The target is an archaeal transposase IS116/IS110/IS902 C-terminal domain-containing protein.

Target sequence: MRLTTIPGVGHYLALLLVAEIGDVHRFPDAEKICSSMGIVPSVRQSGNHTVYGPITKEGSKWVRWALTQAVHAHVRYDTRLTRFYRRLAKAKGTQVATVATARKMLTVIYWMLKNQEPYRP

Starting minibinder sequence: MTIEELEELAKNVDLSDDNISEETLAYLFGFNKPGQRKEAKRLFKRAKKQGVSDEEMRLAALEFVEIIKAQ

A model of the two together, with the target as the first chain:
């Protein structure tokens, strides 16, 4: 699986992410997959952008858990994403930084799946 | 089930079998609380639909065993 090229994402987490995301093309952009999975700083709903894919309540919980685990494992590696995490954790605290980093990671995952590319550090 | 039994199951289960029980899948992937067994089957079917191979599924199950051993 291409997702295992992300430092901190093993086969188990990759399986959970792939299974819960499903067909990535059902999400028109990265913002939509993030809002659909509940990975947002605050929930913003506009009439023309409130399109959720067929994700169960249970499904989005598993994606959020998996991304949190992946972020915690990932930040041991010196990457652009880790440097973002560290700056934000210093400025806003680790809880805010974890959510923001998970959102960026899901955005990366979206494009990796859509373009069928490996992770670029 | 014991950790040794789970590990043997993860090594030997026929992941190409579409009739694997919900209970077996729940143990293999950590969805063994009440009400979670259907999630294990759903996860398994969706992953196959997205092109996850039987070998990748086995690696995921074996990684879960290692997570359990570390607890």
């Amino acid at each position: 699986m291409r997702l295992t090229t992300i430092p901190g994402v093993g086969h188990y987490l990759a399986l959970l992410l792939v299974a819960e995301i499903g067909d990535v093309h059902r999400f028109p952009d990265a913002e939509k997959i993030c809002s659909s999975m509940g990975i947002v700083p605050s929930v913003r709903q506009s009439g023309n952008h409130t399109v959720y894919g067929p994700i169960t309540k249970e499904g989005s919980k598993w994606v959020r858990w998996a991304l949190t685990q992946a972020v915690h494992a990932h930040v041991r590696y010196d990457t652009r994403l880790t440097r973002f995490y560290r700056r934000l954790a210093k400025a806003k605290g680790t809880q805010v930084a974890t959510v923001a980093t998970a959102r960026k990671m899901l955005t990366v995952i979206y494009w990796m799946l859509k373009n069928q590319e490996p992770y670029r550090p | 089930m014991t950790i040794e039994e789970l590990e043997e199951l993860a090594k030997n289960v026929d992941l190409s079998d579409d009739n694997i029980s919900e209970e077996t899948l729940a143990y293999l992937f950590g969805f063994n609380k009440p009400g979670q067994r259907k999630e294990a089957k759903r996860l398994f079917k969706r992953a196959k639909k997205q092109g996850v191979s039987d070998e990748e599924m086995r690696l995921a199950a074996l990684e879960f065993v290692e997570i359990i051993k570390a607890q």

All structures and binding outcomes described here are computational predictions, and none has been measured.

## Variant 1: Q50L

With Q50L applied to the starting design, predicted binding is reduced. Q50, in the binder's third helix, lies against target V18 and G22, and leucine keeps the same neighbours, so the contacts do not explain the decline. A polar amide may suit the backbone around G22 better than a hydrocarbon does. The starting design remains the running best.

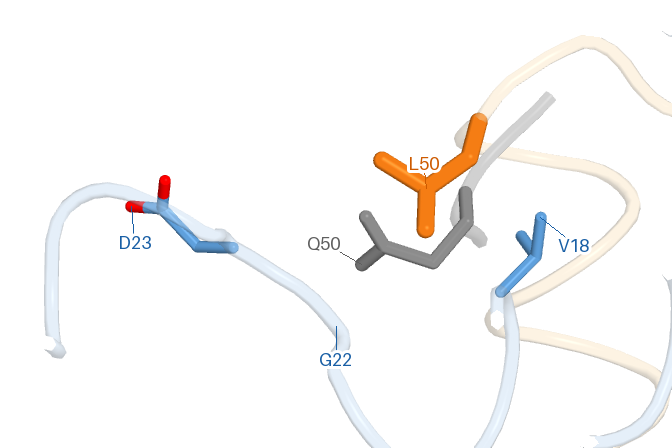
Q50L beside target V18, G22 and D23, with the old side chain in gray, the new one in orange and target residues in blue. Here and below, any dashes link polar atoms that lie close in one sampled model; a bond that most other predictions lack is treated as absent in the text.

## Variant 2: A60T

In the model, A60T renders the binder far less sticky toward the target. A60, in the fourth helix, nestles against target H11, Y12 and L15. With threonine, the binder cannot be placed on the target with confidence. The site probably lacks room for more than alanine's methyl group, and the substitution is dropped.

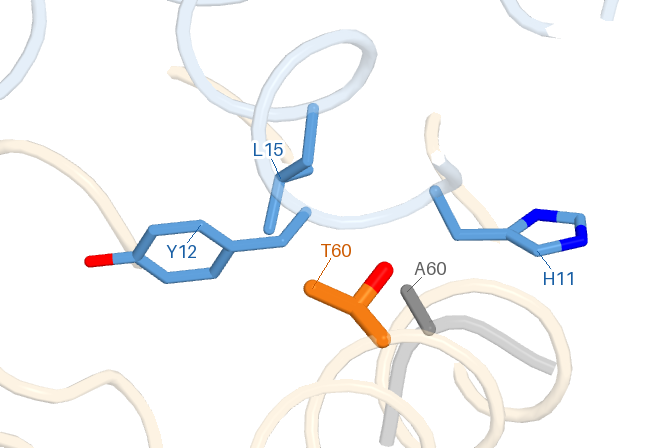
A60T with target H11, Y12 and L15.

## Variant 3: R46Y

R46Y sharply weakens predicted binding. From the third helix, R46 hydrogen-bonds to the backbone of target A19 and E20, although it sits near the like charge of target R26. Tyrosine rests on target V18, A19 and G22 without those bonds, and binder Q50 loses contact with G22. The hydrogen bonds appear to be worth more than the new packing and the relief of charge repulsion, so arginine stays.

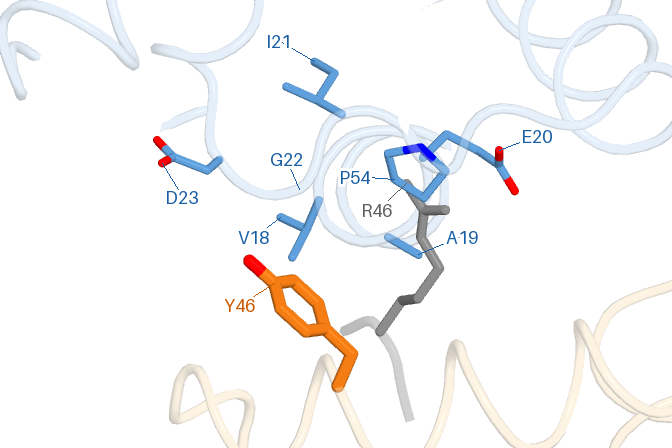
R46Y with the target stretch from V18 to D23.

## Variant 4: L43I

With L43I applied, binding is expected to be roughly maintained. Leucine and isoleucine both pack against target A19 from the third helix, so either hydrophobic shape seems adequate in this setting. The running best is unchanged.

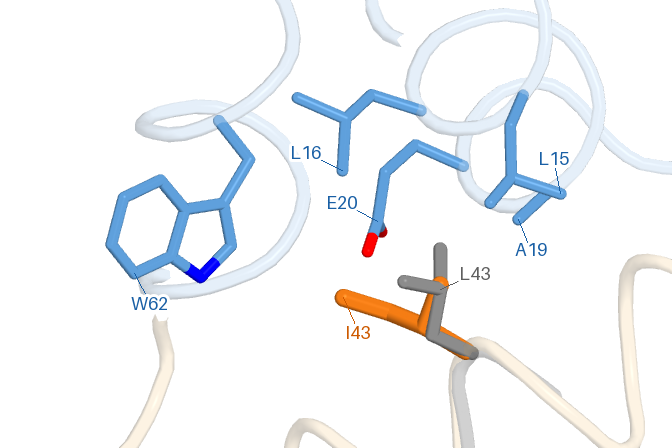
L43I with target L15, L16, A19, E20 and W62.

## Variant 5: D54V

In the prediction, D54V leaves the binder about as sticky as before. Neither side chain at this fourth-helix position makes a lasting contact with the target, which probably explains the tolerance. Binder V52 loses target M1 and binder M57 loses target L15, at no evident cost. The substitution is not kept.

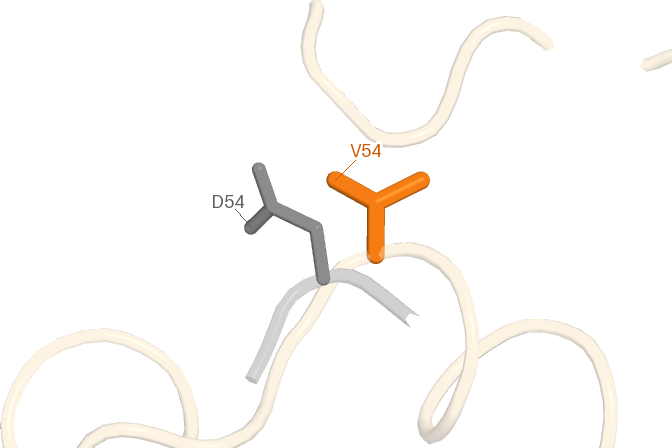
D54V, with no target residue close enough to be drawn.

## Variant 6: L43D

L43D weakens computed binding. Aspartate still touches target A19, but it replaces a hydrophobic group with a negative charge close to target E20, where repulsion is likely. Elsewhere, binder K33 takes the place of F31 against target W62, and binder V52 parts from target L15. Leucine is retained.

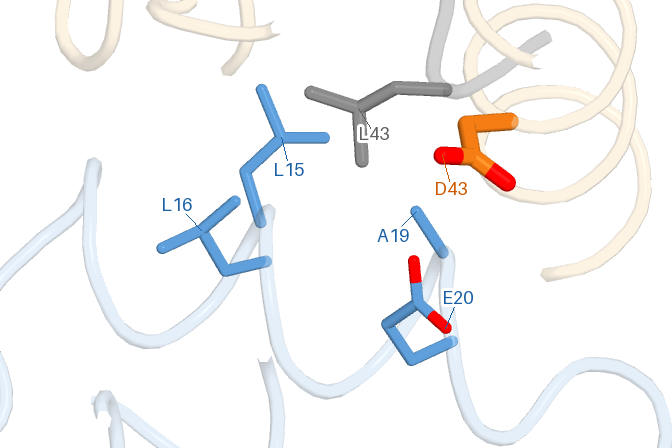
L43D with target L15, L16, A19 and E20.

## Variant 7: A60L

With A60L applied, predicted binding is greatly reduced. The close fit of alanine against target H11, Y12 and L15 gives way to a complex with no reliable arrangement. Branched, polar threonine and bulky, nonpolar leucine fare alike here, which points to size as the limit. The starting design is still the running best.

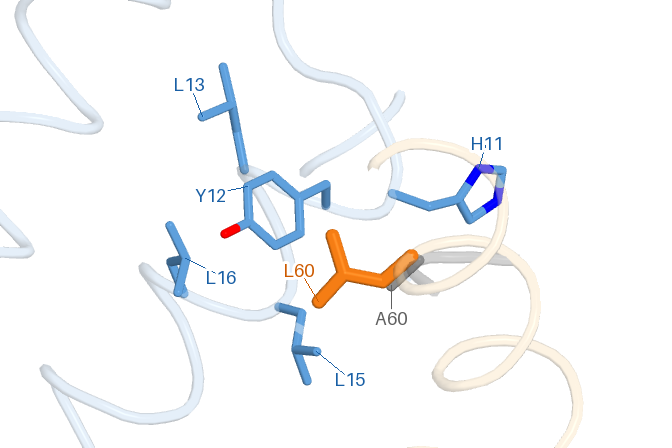
A60L laid onto the earlier design's pose, with target H11, Y12, L13, L15 and L16.

## Variant 8: F31Y

In the model, F31Y renders the binder stickier toward the target. F31, in the loop between the second and third helices, packs against target L16 and W62. Tyrosine keeps L16, exchanges W62 for target T56 and G59, and hydrogen-bonds to target E20. Binder K33 and Q36 also come to touch target E58, and binder E39 meets T56.

The added hydroxyl plausibly gives the E20 carboxylate a partner while the ring preserves hydrophobic packing, seating the loop against more of the target. F31Y becomes the running best.

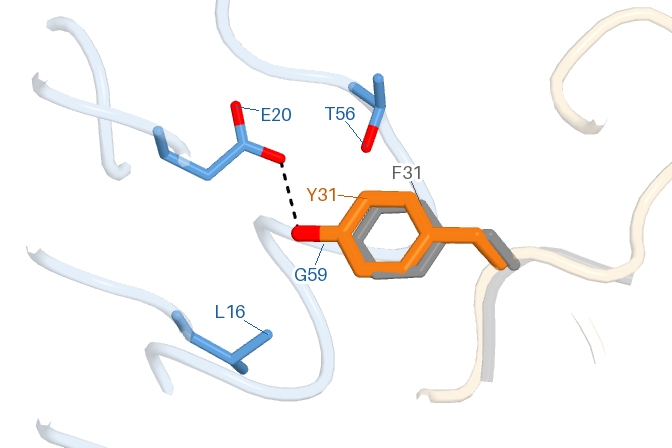
F31Y with target L16, E20, T56 and G59, the old binder laid onto the new pose.

## Variant 9: L43I

L43I, now made on the F31Y background, weakens predicted binding. Both side chains contact target A19 and E20, but binder A47 loses its contact with A19. The same substitution was neutral in the starting design, so the interface formed with Y31 may be more sensitive to side-chain shape here. The running best keeps L43.

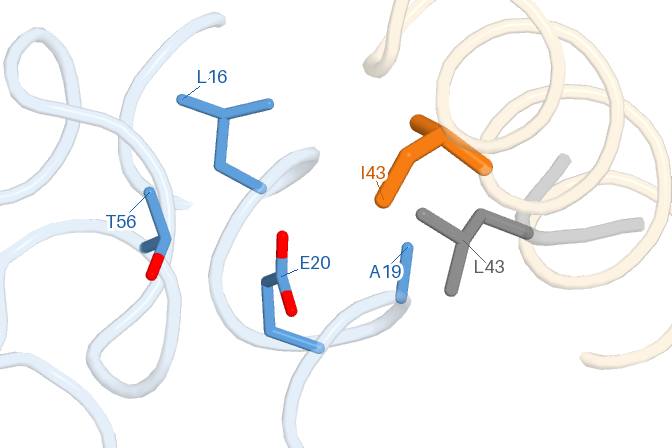
L43I with target L16, A19, E20 and T56.

## Variant 10: Q36T

With Q36T applied, modelled binding is more or less maintained. Threonine touches target E58 from the third helix, as glutamine does, suggesting that a shorter polar side chain suffices. The contact between binder A47 and target A19 disappears here too, so that loss alone is unlikely to explain the preceding result. Q36T is not carried forward.

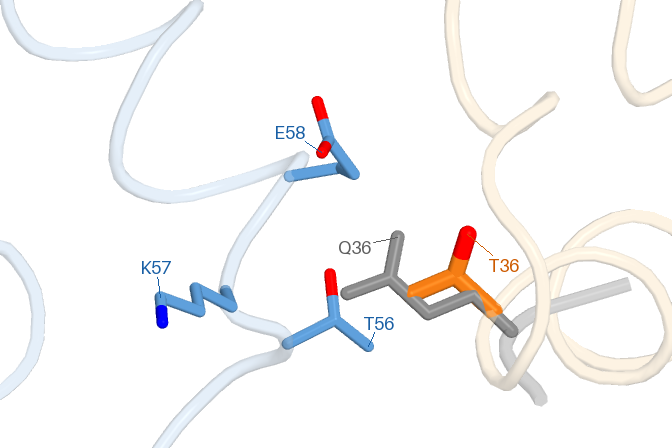
Q36T with target T56, K57 and E58.

## Variant 11: I68A

In the prediction, I68A renders the binder less sticky toward the target. I68, late in the fourth helix, leans on target W62, whereas alanine makes no consistent contact. Binder Y31 shifts from target T56 and G59 to W62, and binder K33 loses target E58. A large hydrophobic group at position 68 probably both covers the tryptophan and helps keep the loop in place. Isoleucine stays.

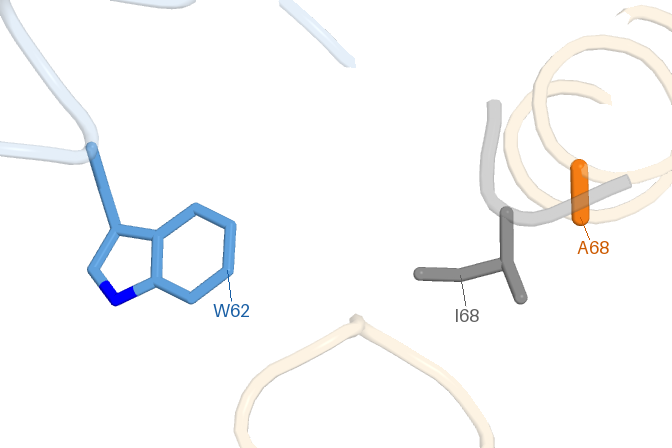
I68A with target W62.

## Variant 12: Y31N

Y31N greatly weakens predicted binding. Asparagine only grazes target W62, giving up tyrosine's packing on target L16, T56 and G59 and its hydrogen bond to E20. The surroundings rearrange, with binder K33 leaving target E58 and binder L43 moving from E20 to L16. A new salt bridge from binder R42 to E20 does not compensate. Polarity alone seems insufficient without the reach and surface of an aromatic ring, and the running best keeps Y31.

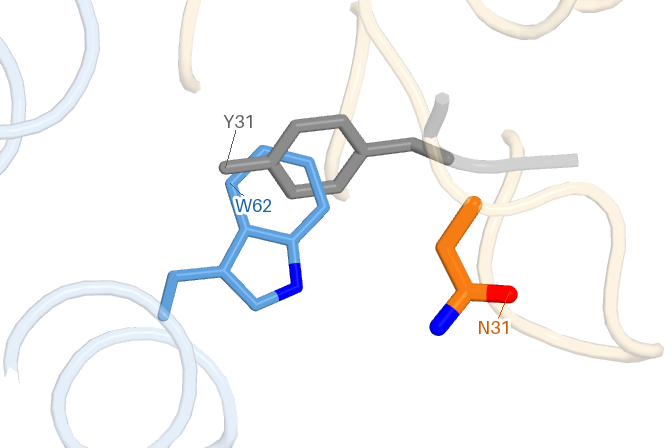
Y31N with target W62, the old binder laid onto the new pose.

## Variant 13: F64Y

With F64Y applied, computed binding is reduced. F64, in the fourth helix, contacts both target Y12 and W62, while tyrosine keeps only Y12. Binder E63 also loses a hydrogen bond to target H11, binder I68 loses W62, and binder Y31 loses target T56. Unlike at position 31, the hydroxyl finds no partner on the target, and it may disturb a close aromatic fit. The substitution is dropped.

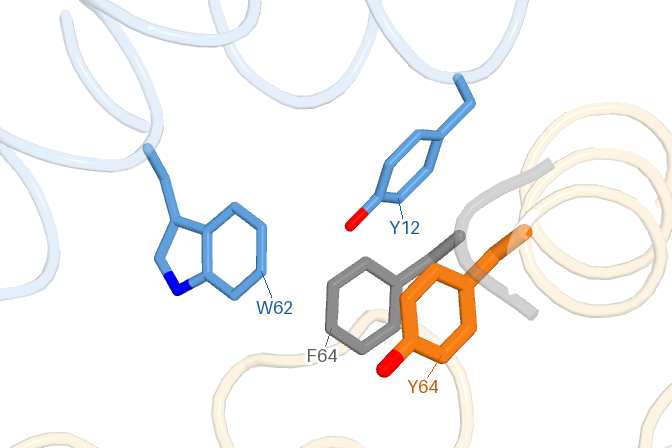
F64Y with target Y12 and W62.

## Variant 14: G30E

In the model, G30E renders the binder much less sticky toward the target. G30, in the loop just before Y31, brushes target Y12, E58 and W62, and glutamate makes only faint contact with Y12 and W62. The larger change is next door, where binder Y31 loses its packing on target L16, T56 and G59. Binder E39 also ends up near the like charge of target E20. A side chain here seems to unseat the loop, so glycine is retained.

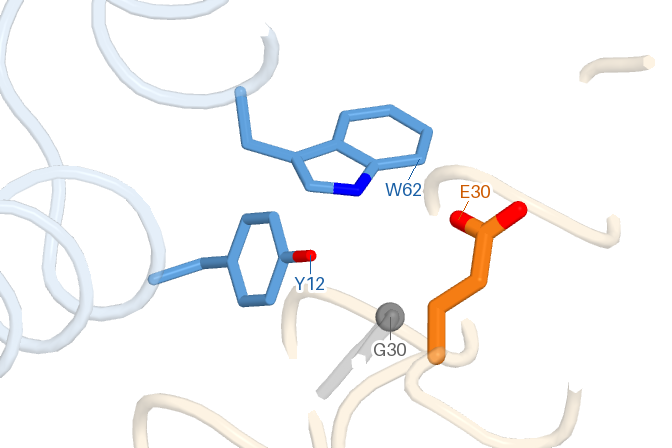
G30E with target Y12 and W62.

## Variant 15: G30K

G30K markedly weakens predicted binding. Lysine packs against target W62, which glycine only brushes, but binder Y31 again loses target T56 and G59, and binder E39 loses T56. Since opposite charges have similar effects, the loop probably depends on glycine's small size or backbone freedom. F31Y remains the running best.

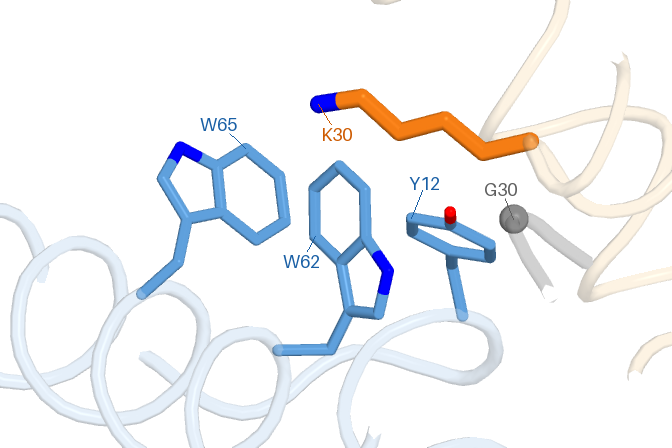
G30K with target Y12, W62 and W65.

## Variant 16: F29Y

With F29Y applied, predicted binding is enhanced. At this position in the second helix, both residues pack on target L15 and hydrogen-bond through their backbone to target Y12. The hydroxyl adds no new bond to the target, and binder A47 loses target A19, so the contacts leave the gain unexplained. F29Y/F31Y becomes the running best.

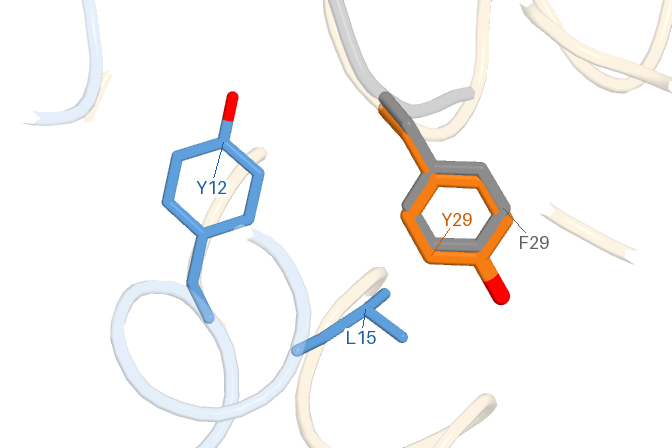
F29Y with target Y12 and L15.

## Variant 17: E56D

In the prediction, E56D renders the binder far less sticky toward the target. E56, early in the fourth helix, makes only glancing contact with target H11. The shorter aspartate packs against target M1 and H11, while binder R46 loses its contact with target G22. These changes do not readily account for so large a decline, although aspartate's lower helix propensity may contribute. The substitution is not kept.

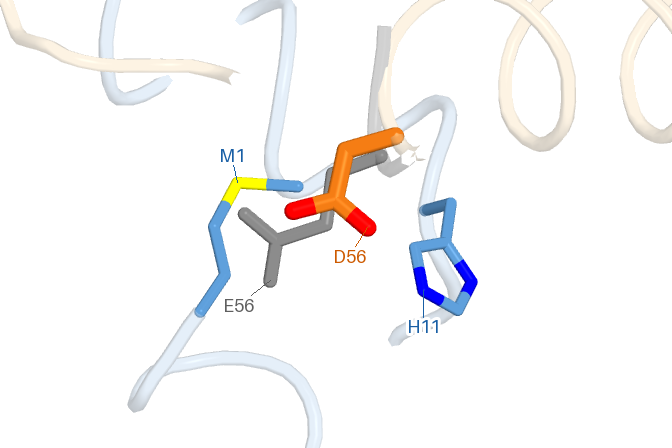
E56D with target M1 and H11.

## Overall best design

The overall best design is F29Y/F31Y. It is predicted to bind far better than the starting design, and its interface is modelled with confidence.

Final sequence: MTIEELEELAKNVDLSDDNISEETLAYLYGYNKPGQRKEAKRLFKRAKKQGVSDEEMRLAALEFVEIIKAQ

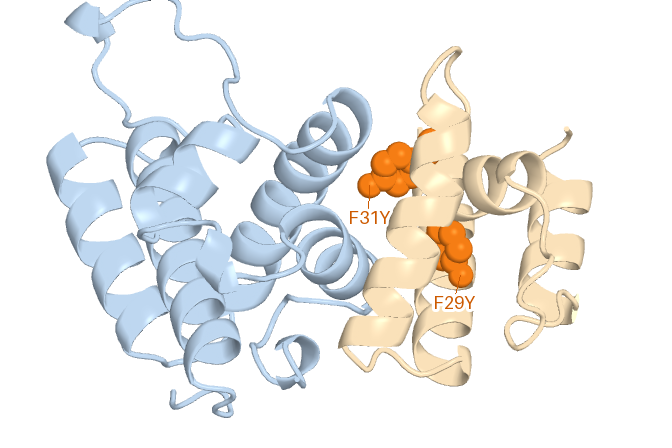
The final complex, with the target in pale blue, the binder in pale orange and the side chains that differ from the start as orange spheres.

## What the predictions favor

The predictions favor a close fit of the binder's fourth helix against target H11, Y12, L15 and W62. This calls for a small alanine at position 60, phenylalanine rather than tyrosine at 64, and a large hydrophobic side chain at 68. Glutamate is preferred to aspartate at 56. Binder E63 hydrogen-bonds to target H11 and the Y12 backbone, and binder I67 packs on Y12, W62 and W65, but neither position was varied.

Binder positions 29 to 31 do best as tyrosine, glycine and tyrosine. Y29 covers target L15, and the G30 backbone hydrogen-bonds to target W62 in the final model. Y31 combines ring packing on target L16 with a hydrogen bond to E20.

In the third helix, the predictions favor leucine at 43 against target A19 and E20, arginine at 46 to bond with their backbone, and glutamine at 50, which in the final model bonds to the backbone of target G22. Positions 36 and 54 each tolerate the substitution tried.

The changes to avoid are added bulk at binder positions 30 and 60, smaller side chains at 31 and 68, a negative charge at 43 beside target E20, and trading the hydrogen-bonding groups at 46 and 50 for packing alone.